# Reading a nanobody interface on a carboxymuconolactone decarboxylase family protein

The surface this nanobody covers is mostly helical, with hydrophobic side chains lying among arginines. It belongs to a carboxymuconolactone decarboxylase family protein from Actinomycetota. All structures and binding effects described here are computational predictions, with no experimental measurements behind them.

Target sequence: MGAAMAENGEKVMGRFLGAENVERGQAFLEALDPELHRYVIEFVYGQVYSGDVLDPKTRALCTVAMLACLDQQLQLAVYARSARRLGASEDEIREVLRQVAVYGGFPCAWNALATMKRALANAPDISA

Starting nanobody sequence: EVQLVESGGGLVQAGGSLRLSCVASGIINSLDAAAWYRQPPGNERDWVATIYLDVPVYADSVKGRFTVSRDNAKNTLYLQMNSLEPEDTATYYCWDQFSDIWGQGTLVTVSS

Here is the predicted structure of the unmutated complex.
Amino acid sequence: MGAAMAENGEKVMGRFLGAENVERGQAFLEALDPELHRYVIEFVYGQVYSGDVLDPKTRALCTVAMLACLDQQLQLAVYARSARRLGASEDEIREVLRQVAVYGGFPCAWNALATMKRALANAPDISA
Amino acid sequence: EVQLVESGGGLVQAGGSLRLSCVASGIINSLDAAAWYRQPPGNERDWVATIYLDVPVYADSVKGRFTVSRDNAKNTLYLQMNSLEPEDTATYYCWDQFSDIWGQGTLVTVSS
Repeated sequence: MGAAMAENGEKVMGRFLGAENVERGQAFLEALDPELHRYVIEFVYGQVYSGDVLDPKTRALCTVAMLACLDQQLQLAVYARSARRLGASEDEIREVLRQVAVYGGFPCAWNALATMKRALANAPDISA
Repeated sequence: EVQLVESGGGLVQAGGSLRLSCVASGIINSLDAAAWYRQPPGNERDWVATIYLDVPVYADSVKGRFTVSRDNAKNTLYLQMNSLEPEDTATYYCWDQFSDIWGQGTLVTVSS
């Protein structure tokens, strides 16, 4: 039961973050806290992010909006790249971050736009 | 454009020490979440140490021997490597999590 859930969680995590990033990131998270790492694999990816009502691109854009509003810049960088992997354009991500100003406030929106620029530095030009 | 530059690698005898530096510039204006990885000859790139919100975390193989640290004023990440062993021979890479940018690497060779 737990082994099957962990395998599903790793597969789903790979879908959002890229297989190579899952492999590299897990050693750090395991070293930081094995129990919280297990919850991320089994609950976050194995259950919540395994839902199929939202397509993965939509789910990633929602995640970007939530992290931006919460001013969680490190995780926002990860999910901006995830959204790109799943087919979101840089313009779509920028549009989501403008909406952050309405409910997260302008400081959160400006922080998130700066983080997006840094997170996507190896991607096509995102400037206007 | 190179935005992470590692230095300090070289040849050292077993039991010796080296200090690696990684200087960030350009879009990488801080190293709040940054890491060292190493690639032994003919092998995959392995995680060595991370600094995350000023908290260092280490791979088991280097605990007690290596220390990662950061100098905000110099925008530099350091790796102090003590009690070096031949299996520590590798190219060492600096990685910035925010930008997902890697440095070009610095070679460390530990002779017996």

Residues are numbered sequentially along each chain, without an antibody numbering scheme. In the starting model, the nanobody's framework and CDR2 loop cover target Arg24, Ala27, Phe28 and Ala31, and CDR2 also reaches Leu74 and Gln75. CDR3 lies against target Leu74, Arg81 and Arg118, while CDR1 meets Leu74 and Arg118.

Each trial makes one or more substitutions in the nanobody and compares the result with the parent sequence, meaning the best design up to that point.

## CDR2 and CDR3 across the site

Trial 1 makes V57R+F98E+D100Y, and this variant is predicted to be a far weaker binder than the parent sequence. In the parent, binder Val57 rests against target Phe28 and Ala31. Binder Phe98 lies among target Gln73, Leu74, Thr115 and Arg118, with a backbone hydrogen bond to Arg81, which binder Asp100 also touches.

The variant cannot be placed on the target with confidence, so its new contacts are unknown. Putting charges in place of two hydrophobic contact residues is a plausible cause, but the three substitutions cannot be judged separately. The starting design remains the parent.

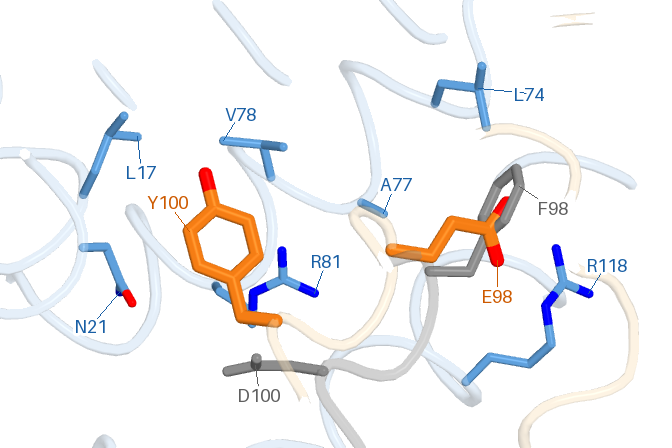
F98E and D100Y near target Leu74, Arg81 and Arg118, with old side chains in gray, new ones in orange and target residues in blue. Throughout, dashed lines are the polar contacts of just the one model drawn; some don't hold up in repeat predictions, and the text doesn't count them.

## Position 50, facing Arg24 and Phe28

Trial 2 introduces T50F, and predicted binding improves greatly over the parent sequence. Binder Thr50, in CDR2, touches only target Phe28, whereas Phe50 reaches both Phe28 and Arg24. A phenyl ring suits such a pair, since it can lie against another aromatic ring and against the flat, charged end of an arginine.

The neighboring framework also engages differently: binder Tyr37 gains a hydrogen bond to target Arg24, and binder Trp47 gains contact with Glu23 and Arg24. The gain around Arg24 seems to outweigh the loss of binder Ser30's hydrogen bonds to target Arg118 and of Ala33's contact with Leu74. T50F is carried forward.

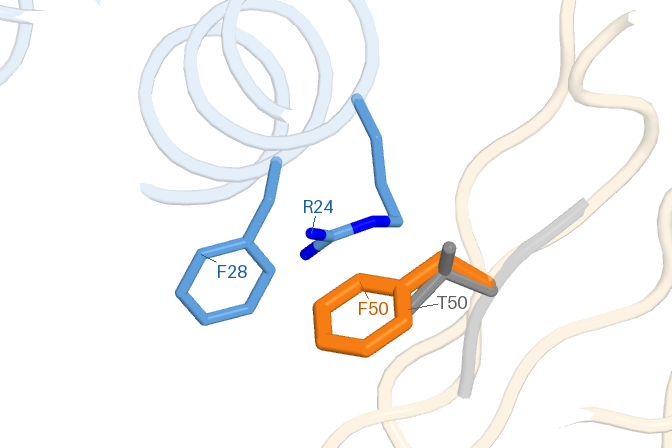
T50F beside target Arg24 and Phe28, with the old binder laid onto the new pose.

Trial 3 evaluates F50D, which badly hurts predicted binding. Binder Asp50 forms a salt bridge with target Arg24 but gives up the contact with Phe28. Elsewhere, binder Val55 picks up Phe28 and Ala33 regains Leu74, while Val57 leaves Ala31. Pairing opposite charges evidently does not replace the ring here, perhaps because a carboxylate is costly to strip of water and covers little hydrophobic surface. Phe50 stays.

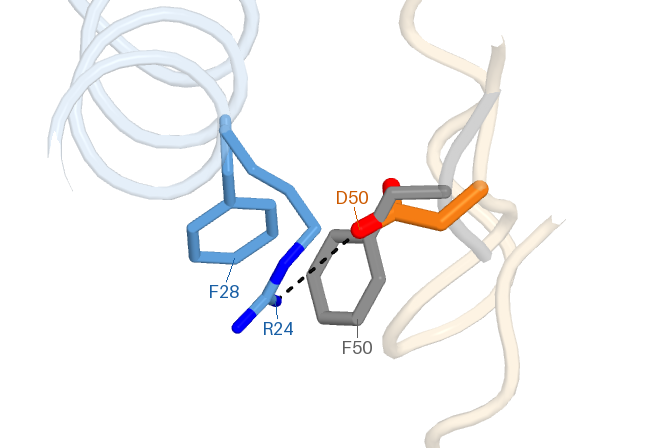
F50D with target Arg24 and Phe28.

Trial 4 tests F50L, and the variant's affinity is estimated to be far lower than that of the parent sequence. Binder Leu50 still touches target Arg24 and Phe28, and the contact that disappears is elsewhere, between binder Ile101 and target Asn122. The contacts do not readily explain so large a drop. A branched aliphatic side chain may simply fit these partners less well than a flat ring, and the parent keeps phenylalanine.

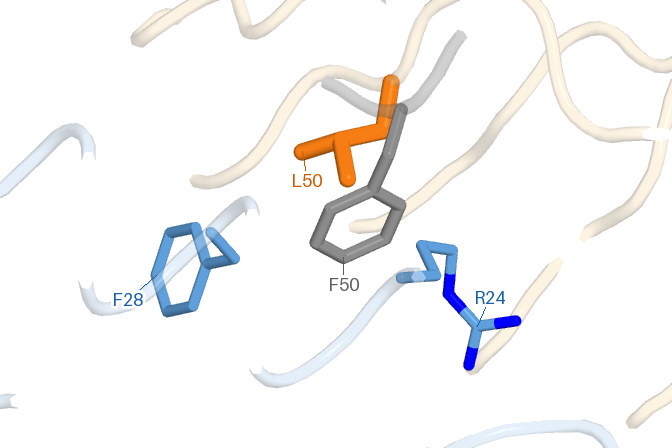
F50L with target Arg24 and Phe28.

In trial 5, the F50W variant is predicted to underperform the parent sequence by a wide margin. Binder Trp50 keeps target Phe28 but loses Arg24. Binder Gln97 also loses its hydrogen bond to Arg24, Trp47 leaves Glu23, and Val57 leaves Ala27. New contacts, including those from binder Ile27 and Ser30 to target Arg118, do not compensate.

The larger indole probably cannot sit where the phenyl ring does, so being aromatic is not enough. Phe50 is retained.

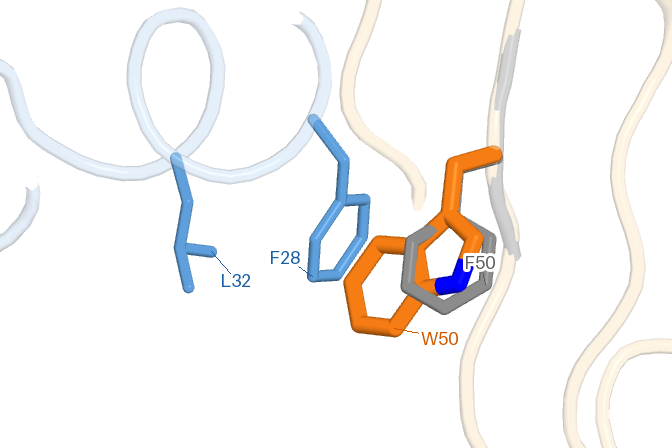
F50W near target Phe28 and Leu32, with the old binder laid onto the new pose.

## The loops around Leu74, Arg81 and Arg118

Trial 6 combines N29D+Y52L+F98Y, which in silico should lower affinity for the target. Binder Asn29, in CDR1, hydrogen-bonds to target Arg118, but Asp29 has no stable partner in this model. In CDR2, Leu52 preserves Tyr52's contacts with target Phe28 and Leu74 but, having no hydroxyl, loses the hydrogen bond to Gln75. In CDR3, Tyr98 keeps the contacts of Phe98 and adds target Gln73.

Binder Gln97's hydrogen bond to target Arg24 disappears too. The loss of polar contacts could account for the decline, although no single substitution can be blamed. None is kept.

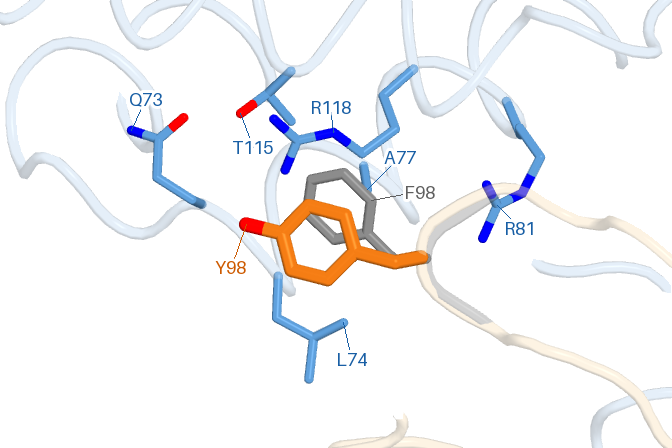
F98Y among target Gln73, Leu74, Ala77, Arg81, Thr115 and Arg118.

Trial 7 makes W95Y+F98Y+D100W, all in CDR3, and the variant is modelled as a much weaker binder than the parent sequence. Binder Tyr95 touches target Arg24 as Trp95 does. Tyr98 gains Gln73 but loses Thr115 and the backbone hydrogen bond to Arg81. Trp100 extends beyond Asp100's partner, Arg81, to target Asn21 and Val78.

The nanobody shifts on the target, breaking the hydrogen bonds from binder Tyr37 to Arg24 and from Asn29 to Arg118. The added bulk may be accommodated only at the expense of the existing fit. The parent is unchanged.

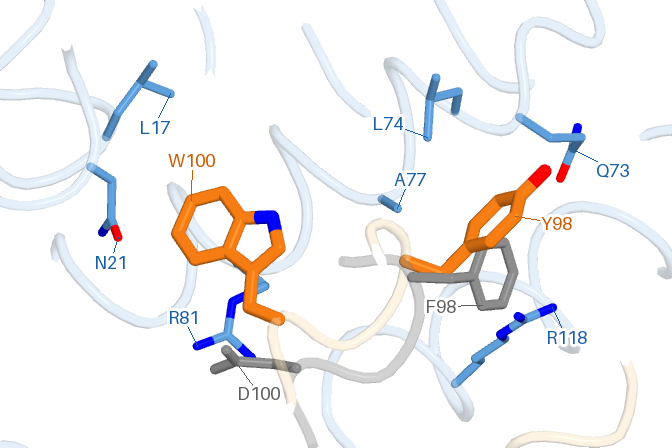
F98Y and D100W near target Asn21, Leu74, Arg81 and Arg118.

Trial 8 introduces S99T, and computed binding improves relative to the parent sequence. Both binder Ser99 and Thr99 only graze target Arg81, Arg118, Ala119 and Asn122, so the contacts offer no clear explanation. Threonine keeps the hydroxyl and adds a methyl group, which might fill a little space or restrict the motion of CDR3. S99T joins T50F in the parent.

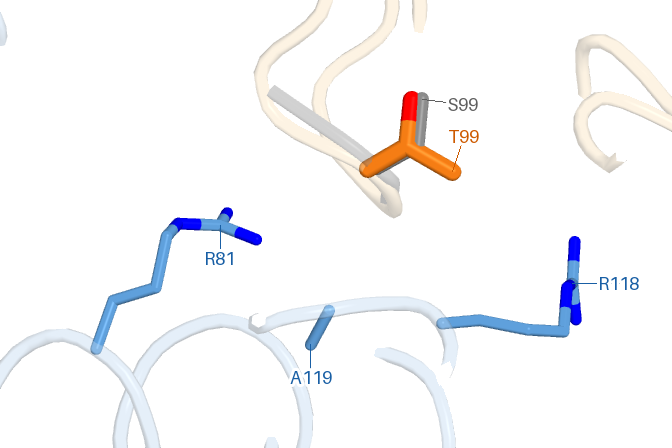
S99T near target Arg81, Arg118 and Ala119.

Trial 9 evaluates Q97E, which neither helps nor hurts predicted binding appreciably. Binder Gln97 hydrogen-bonds to target Arg24, touches Val78 and makes a backbone hydrogen bond to Arg81. Glu97, with the same reach, turns the Arg24 interaction into a salt bridge, keeps the others and adds Leu74.

Nearby, binder Ala33 replaces Leu53 against target Leu74, and Val55 gains Phe28 as Val57 loses Ala31. The cost of desolvating the new charge may cancel the benefit of the salt bridge. The parent keeps Gln97.

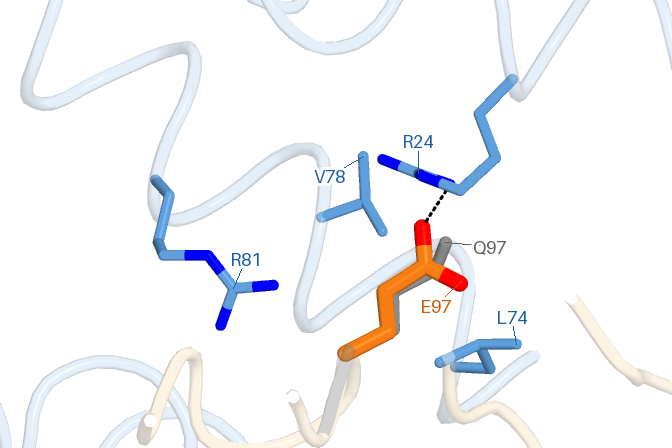
Q97E with target Arg24, Leu74, Val78 and Arg81.

Trial 10 tests N29D alone, and the estimated affinity is close to that of the parent sequence. Binder Asn29's hydrogen bond to target Arg118 becomes a salt bridge from Asp29, and binder Thr99 settles against the same arginine. Again, adding a charge to an existing polar contact brings no clear predicted gain.

The result also suggests that N29D alone does not explain trial 6, although the parent has since acquired Thr99. Asn29 stays.

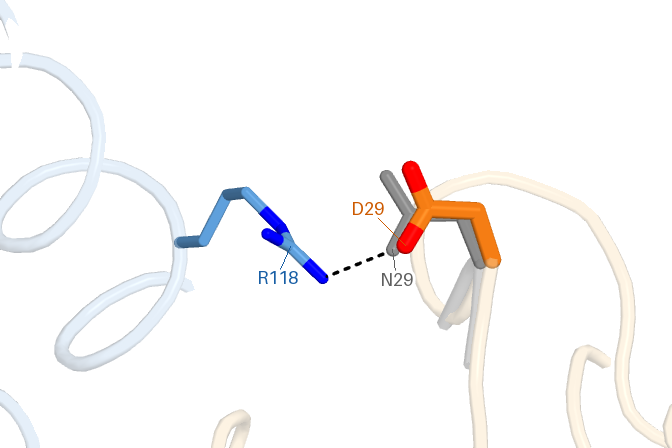
N29D beside target Arg118.

## From the Phe28 patch to Leu74

In trial 11, the F50T variant is predicted to fall far short of the parent sequence. Restoring the original threonine leaves binder position 50 touching target Phe28 alone. Binder Tyr37 stays against Arg24 but loses its hydrogen bond, and Trp47 trades Glu23 and Arg24 for Phe28. This largely reverses trial 2 and suggests that the phenyl ring helps its framework neighbors engage Arg24. Phe50 remains.

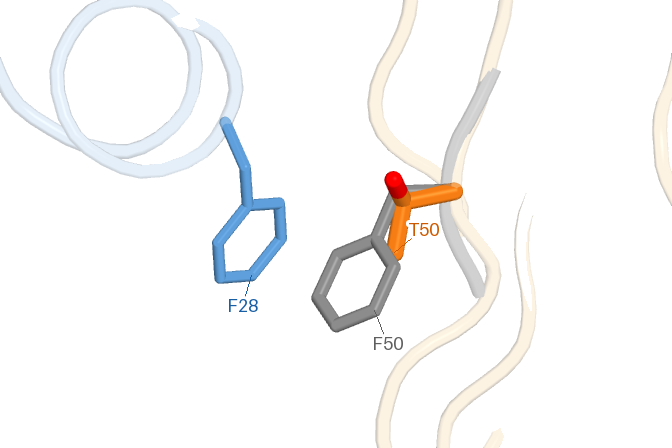
F50T beside target Phe28, with the old binder laid onto the new pose.

Trial 12 makes D32E, which in silico should leave affinity about the same. Binder Asp32, in CDR1, lies against target Leu74, while the longer Glu32 only brushes it. An acidic side chain has little to offer a leucine, so loosening this contact plausibly costs little. The parent keeps Asp32.

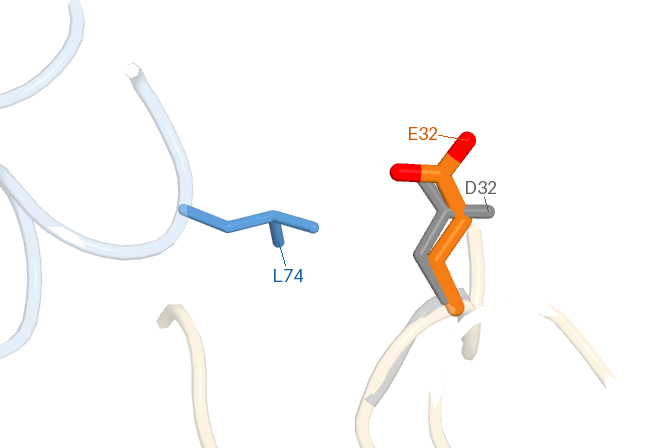
D32E near target Leu74.

Trial 13 combines D32E+Q97E+F98L, and this variant is predicted to be a stronger binder than the parent sequence. Binder Glu32 no longer holds a contact with the target. Glu97 forms the salt bridge to target Arg24 and touches Leu74 and Val78, with the same neighboring rearrangements as in trial 9. Leu98 keeps the contact with Arg118 and the backbone hydrogen bond to Arg81, but gives up Phe98's contacts with Leu74, Ala77 and Thr115.

D32E and Q97E are each about neutral in the predictions, which makes F98L a tempting explanation. It is never tested alone, however, and the substitutions may depend on one another. The contacts do not settle the matter, and all three are carried forward.

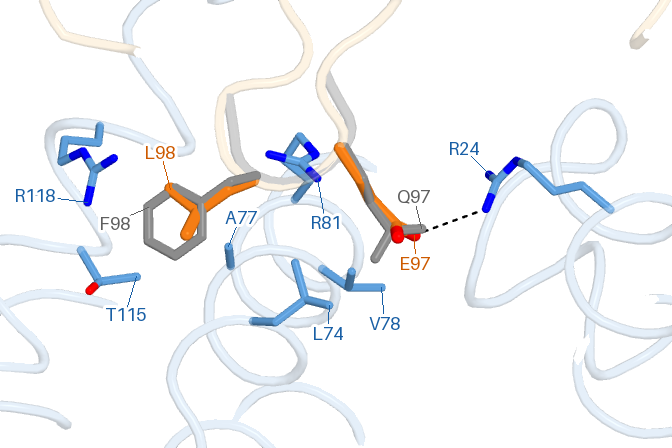
F98L and Q97E among target Arg24, Leu74, Val78, Arg81 and Arg118.

Trial 14 applies F50T to this new parent sequence, and predicted binding deteriorates sharply. Binder Thr50 again touches target Phe28 without reaching Arg24. Binder Trp47 loses Glu23 and Glu97 loses Leu74, while Leu53 and Val57 recover Leu74 and Ala31, respectively. Glu97 and its companion substitutions apparently cannot stand in for the ring, so Phe50 is kept.

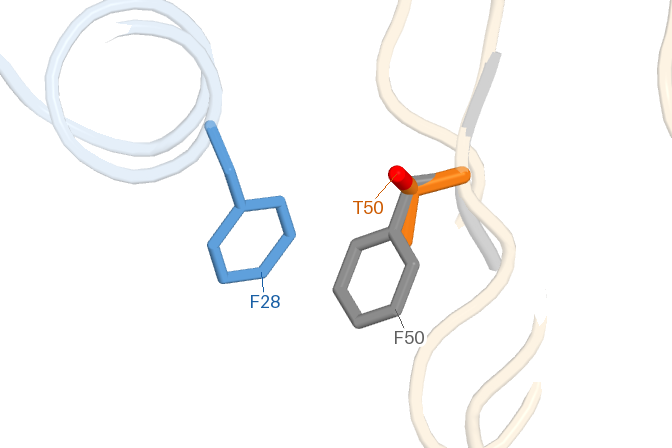
F50T beside target Phe28, with the old binder superimposed on the new pose.

Trial 15 evaluates V55I, which makes little difference to predicted binding. Binder Val55, in CDR2, rests against target Phe28, and Ile55 does the same. Both are hydrophobic and branched near the backbone, and the extra carbon finds no new partner. The parent keeps valine.

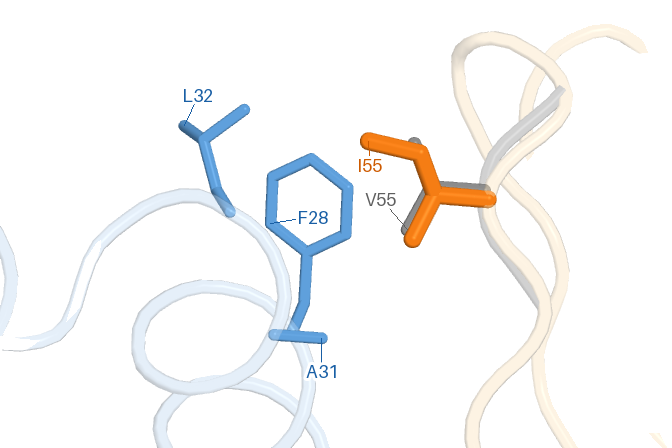
V55I near target Phe28, Ala31 and Leu32.

## Position 97, between Arg24 and Arg81

Trial 16 tests E97Y, and the estimated affinity is far below that of the parent sequence. Binder Tyr97 retains target Leu74, Val78 and the backbone hydrogen bond to Arg81, but loses the salt bridge to Arg24. Binder Trp47 and Phe50 also lose contact with that arginine, although Tyr37 lies against it.

Neutral glutamine is tolerated here, so missing charge alone is an unlikely explanation. More probably, the bulky ring fails to engage Arg24 and disturbs its other partners. Glu97 stays.

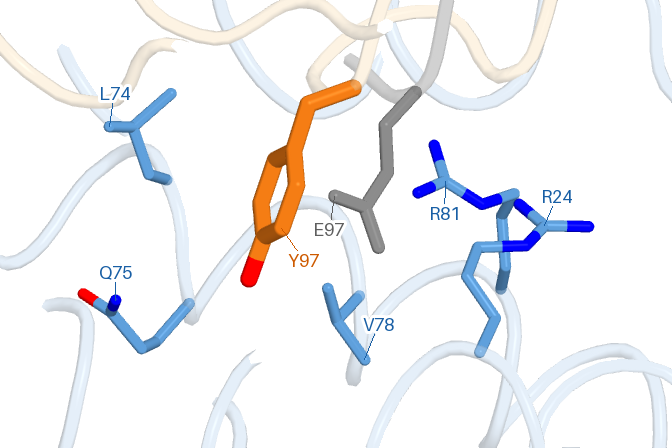
E97Y among target Arg24, Leu74, Gln75, Val78 and Arg81.

In trial 17, the E97D variant is predicted to underperform the parent sequence greatly. Binder Asp97 keeps the negative charge but is one methylene shorter. It forms a salt bridge with target Arg81 instead of Arg24 and loses Val78, while retaining Leu74 and the backbone hydrogen bond. Together with the glutamine and tyrosine results, this suggests that reaching Arg24 with a polar tip matters more than charge itself. The substitution is not kept.

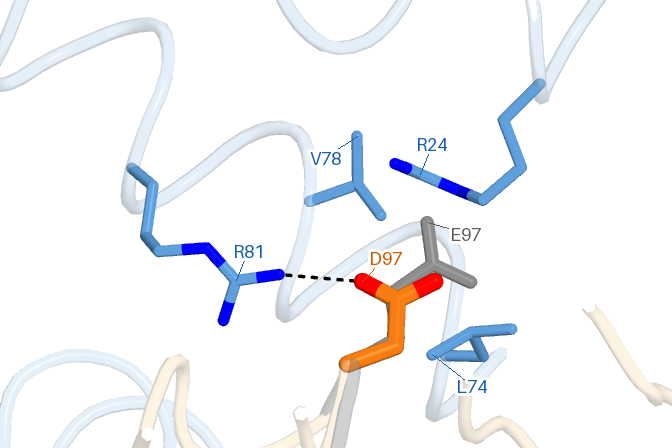
E97D with target Arg24, Leu74, Val78 and Arg81.

## The interface as a whole

The best design is the one from trial 13, carrying D32E+T50F+Q97E+F98L+S99T. It is predicted to bind far better than the starting nanobody, and its interface is modelled with confidence.

Best nanobody sequence: EVQLVESGGGLVQAGGSLRLSCVASGIINSLEAAAWYRQPPGNERDWVAFIYLDVPVYADSVKGRFTVSRDNAKNTLYLQMNSLEPEDTATYYCWDELTDIWGQGTLVTVSS

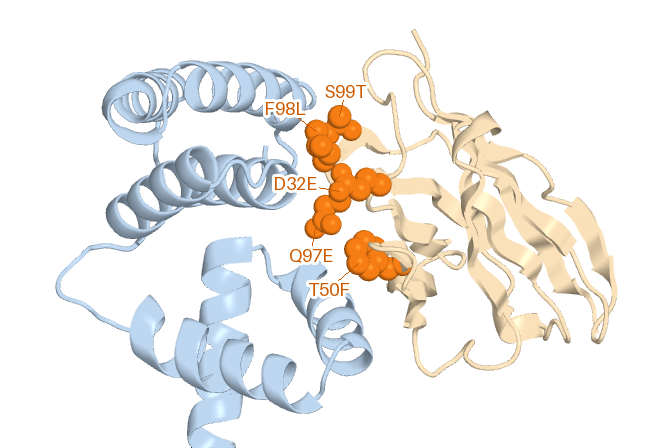
The whole final complex, with the target in pale blue, the binder in pale orange and the side chains that differ from the start as orange spheres.

The predictions favor a binder that surrounds target Arg24 and Phe28. Position 50 calls for phenylalanine, which touches both, and position 97 for a long polar side chain that reaches Arg24, either glutamate or glutamine. Binder Tyr37, Trp47 and Trp95 complete the setting around this arginine. Tyr52, Val55 and Val57 cover Phe28, with Tyr52 also reaching Leu74 and Gln75, and isoleucine serves about as well as valine at 55.

Toward target Arg81 and Arg118, the favored design has backbone hydrogen bonds from binder positions 97 and 98 to Arg81, and threonine in preference to serine at 99. Leucine at 98 is supported only in combination with Glu32 and Glu97. Position 29 accepts asparagine or aspartate opposite Arg118, and position 32 accepts either acidic residue.

The predictions argue against threonine, aspartate, leucine or tryptophan at 50, and against tyrosine or aspartate at 97. They also disfavor the tested combinations that put charges at 57 and 98 or add bulk to CDR3. Although this surface is rich in arginine, a new salt bridge alone brings no predicted gain in these trials, and the length and shape of a side chain appear to count for more.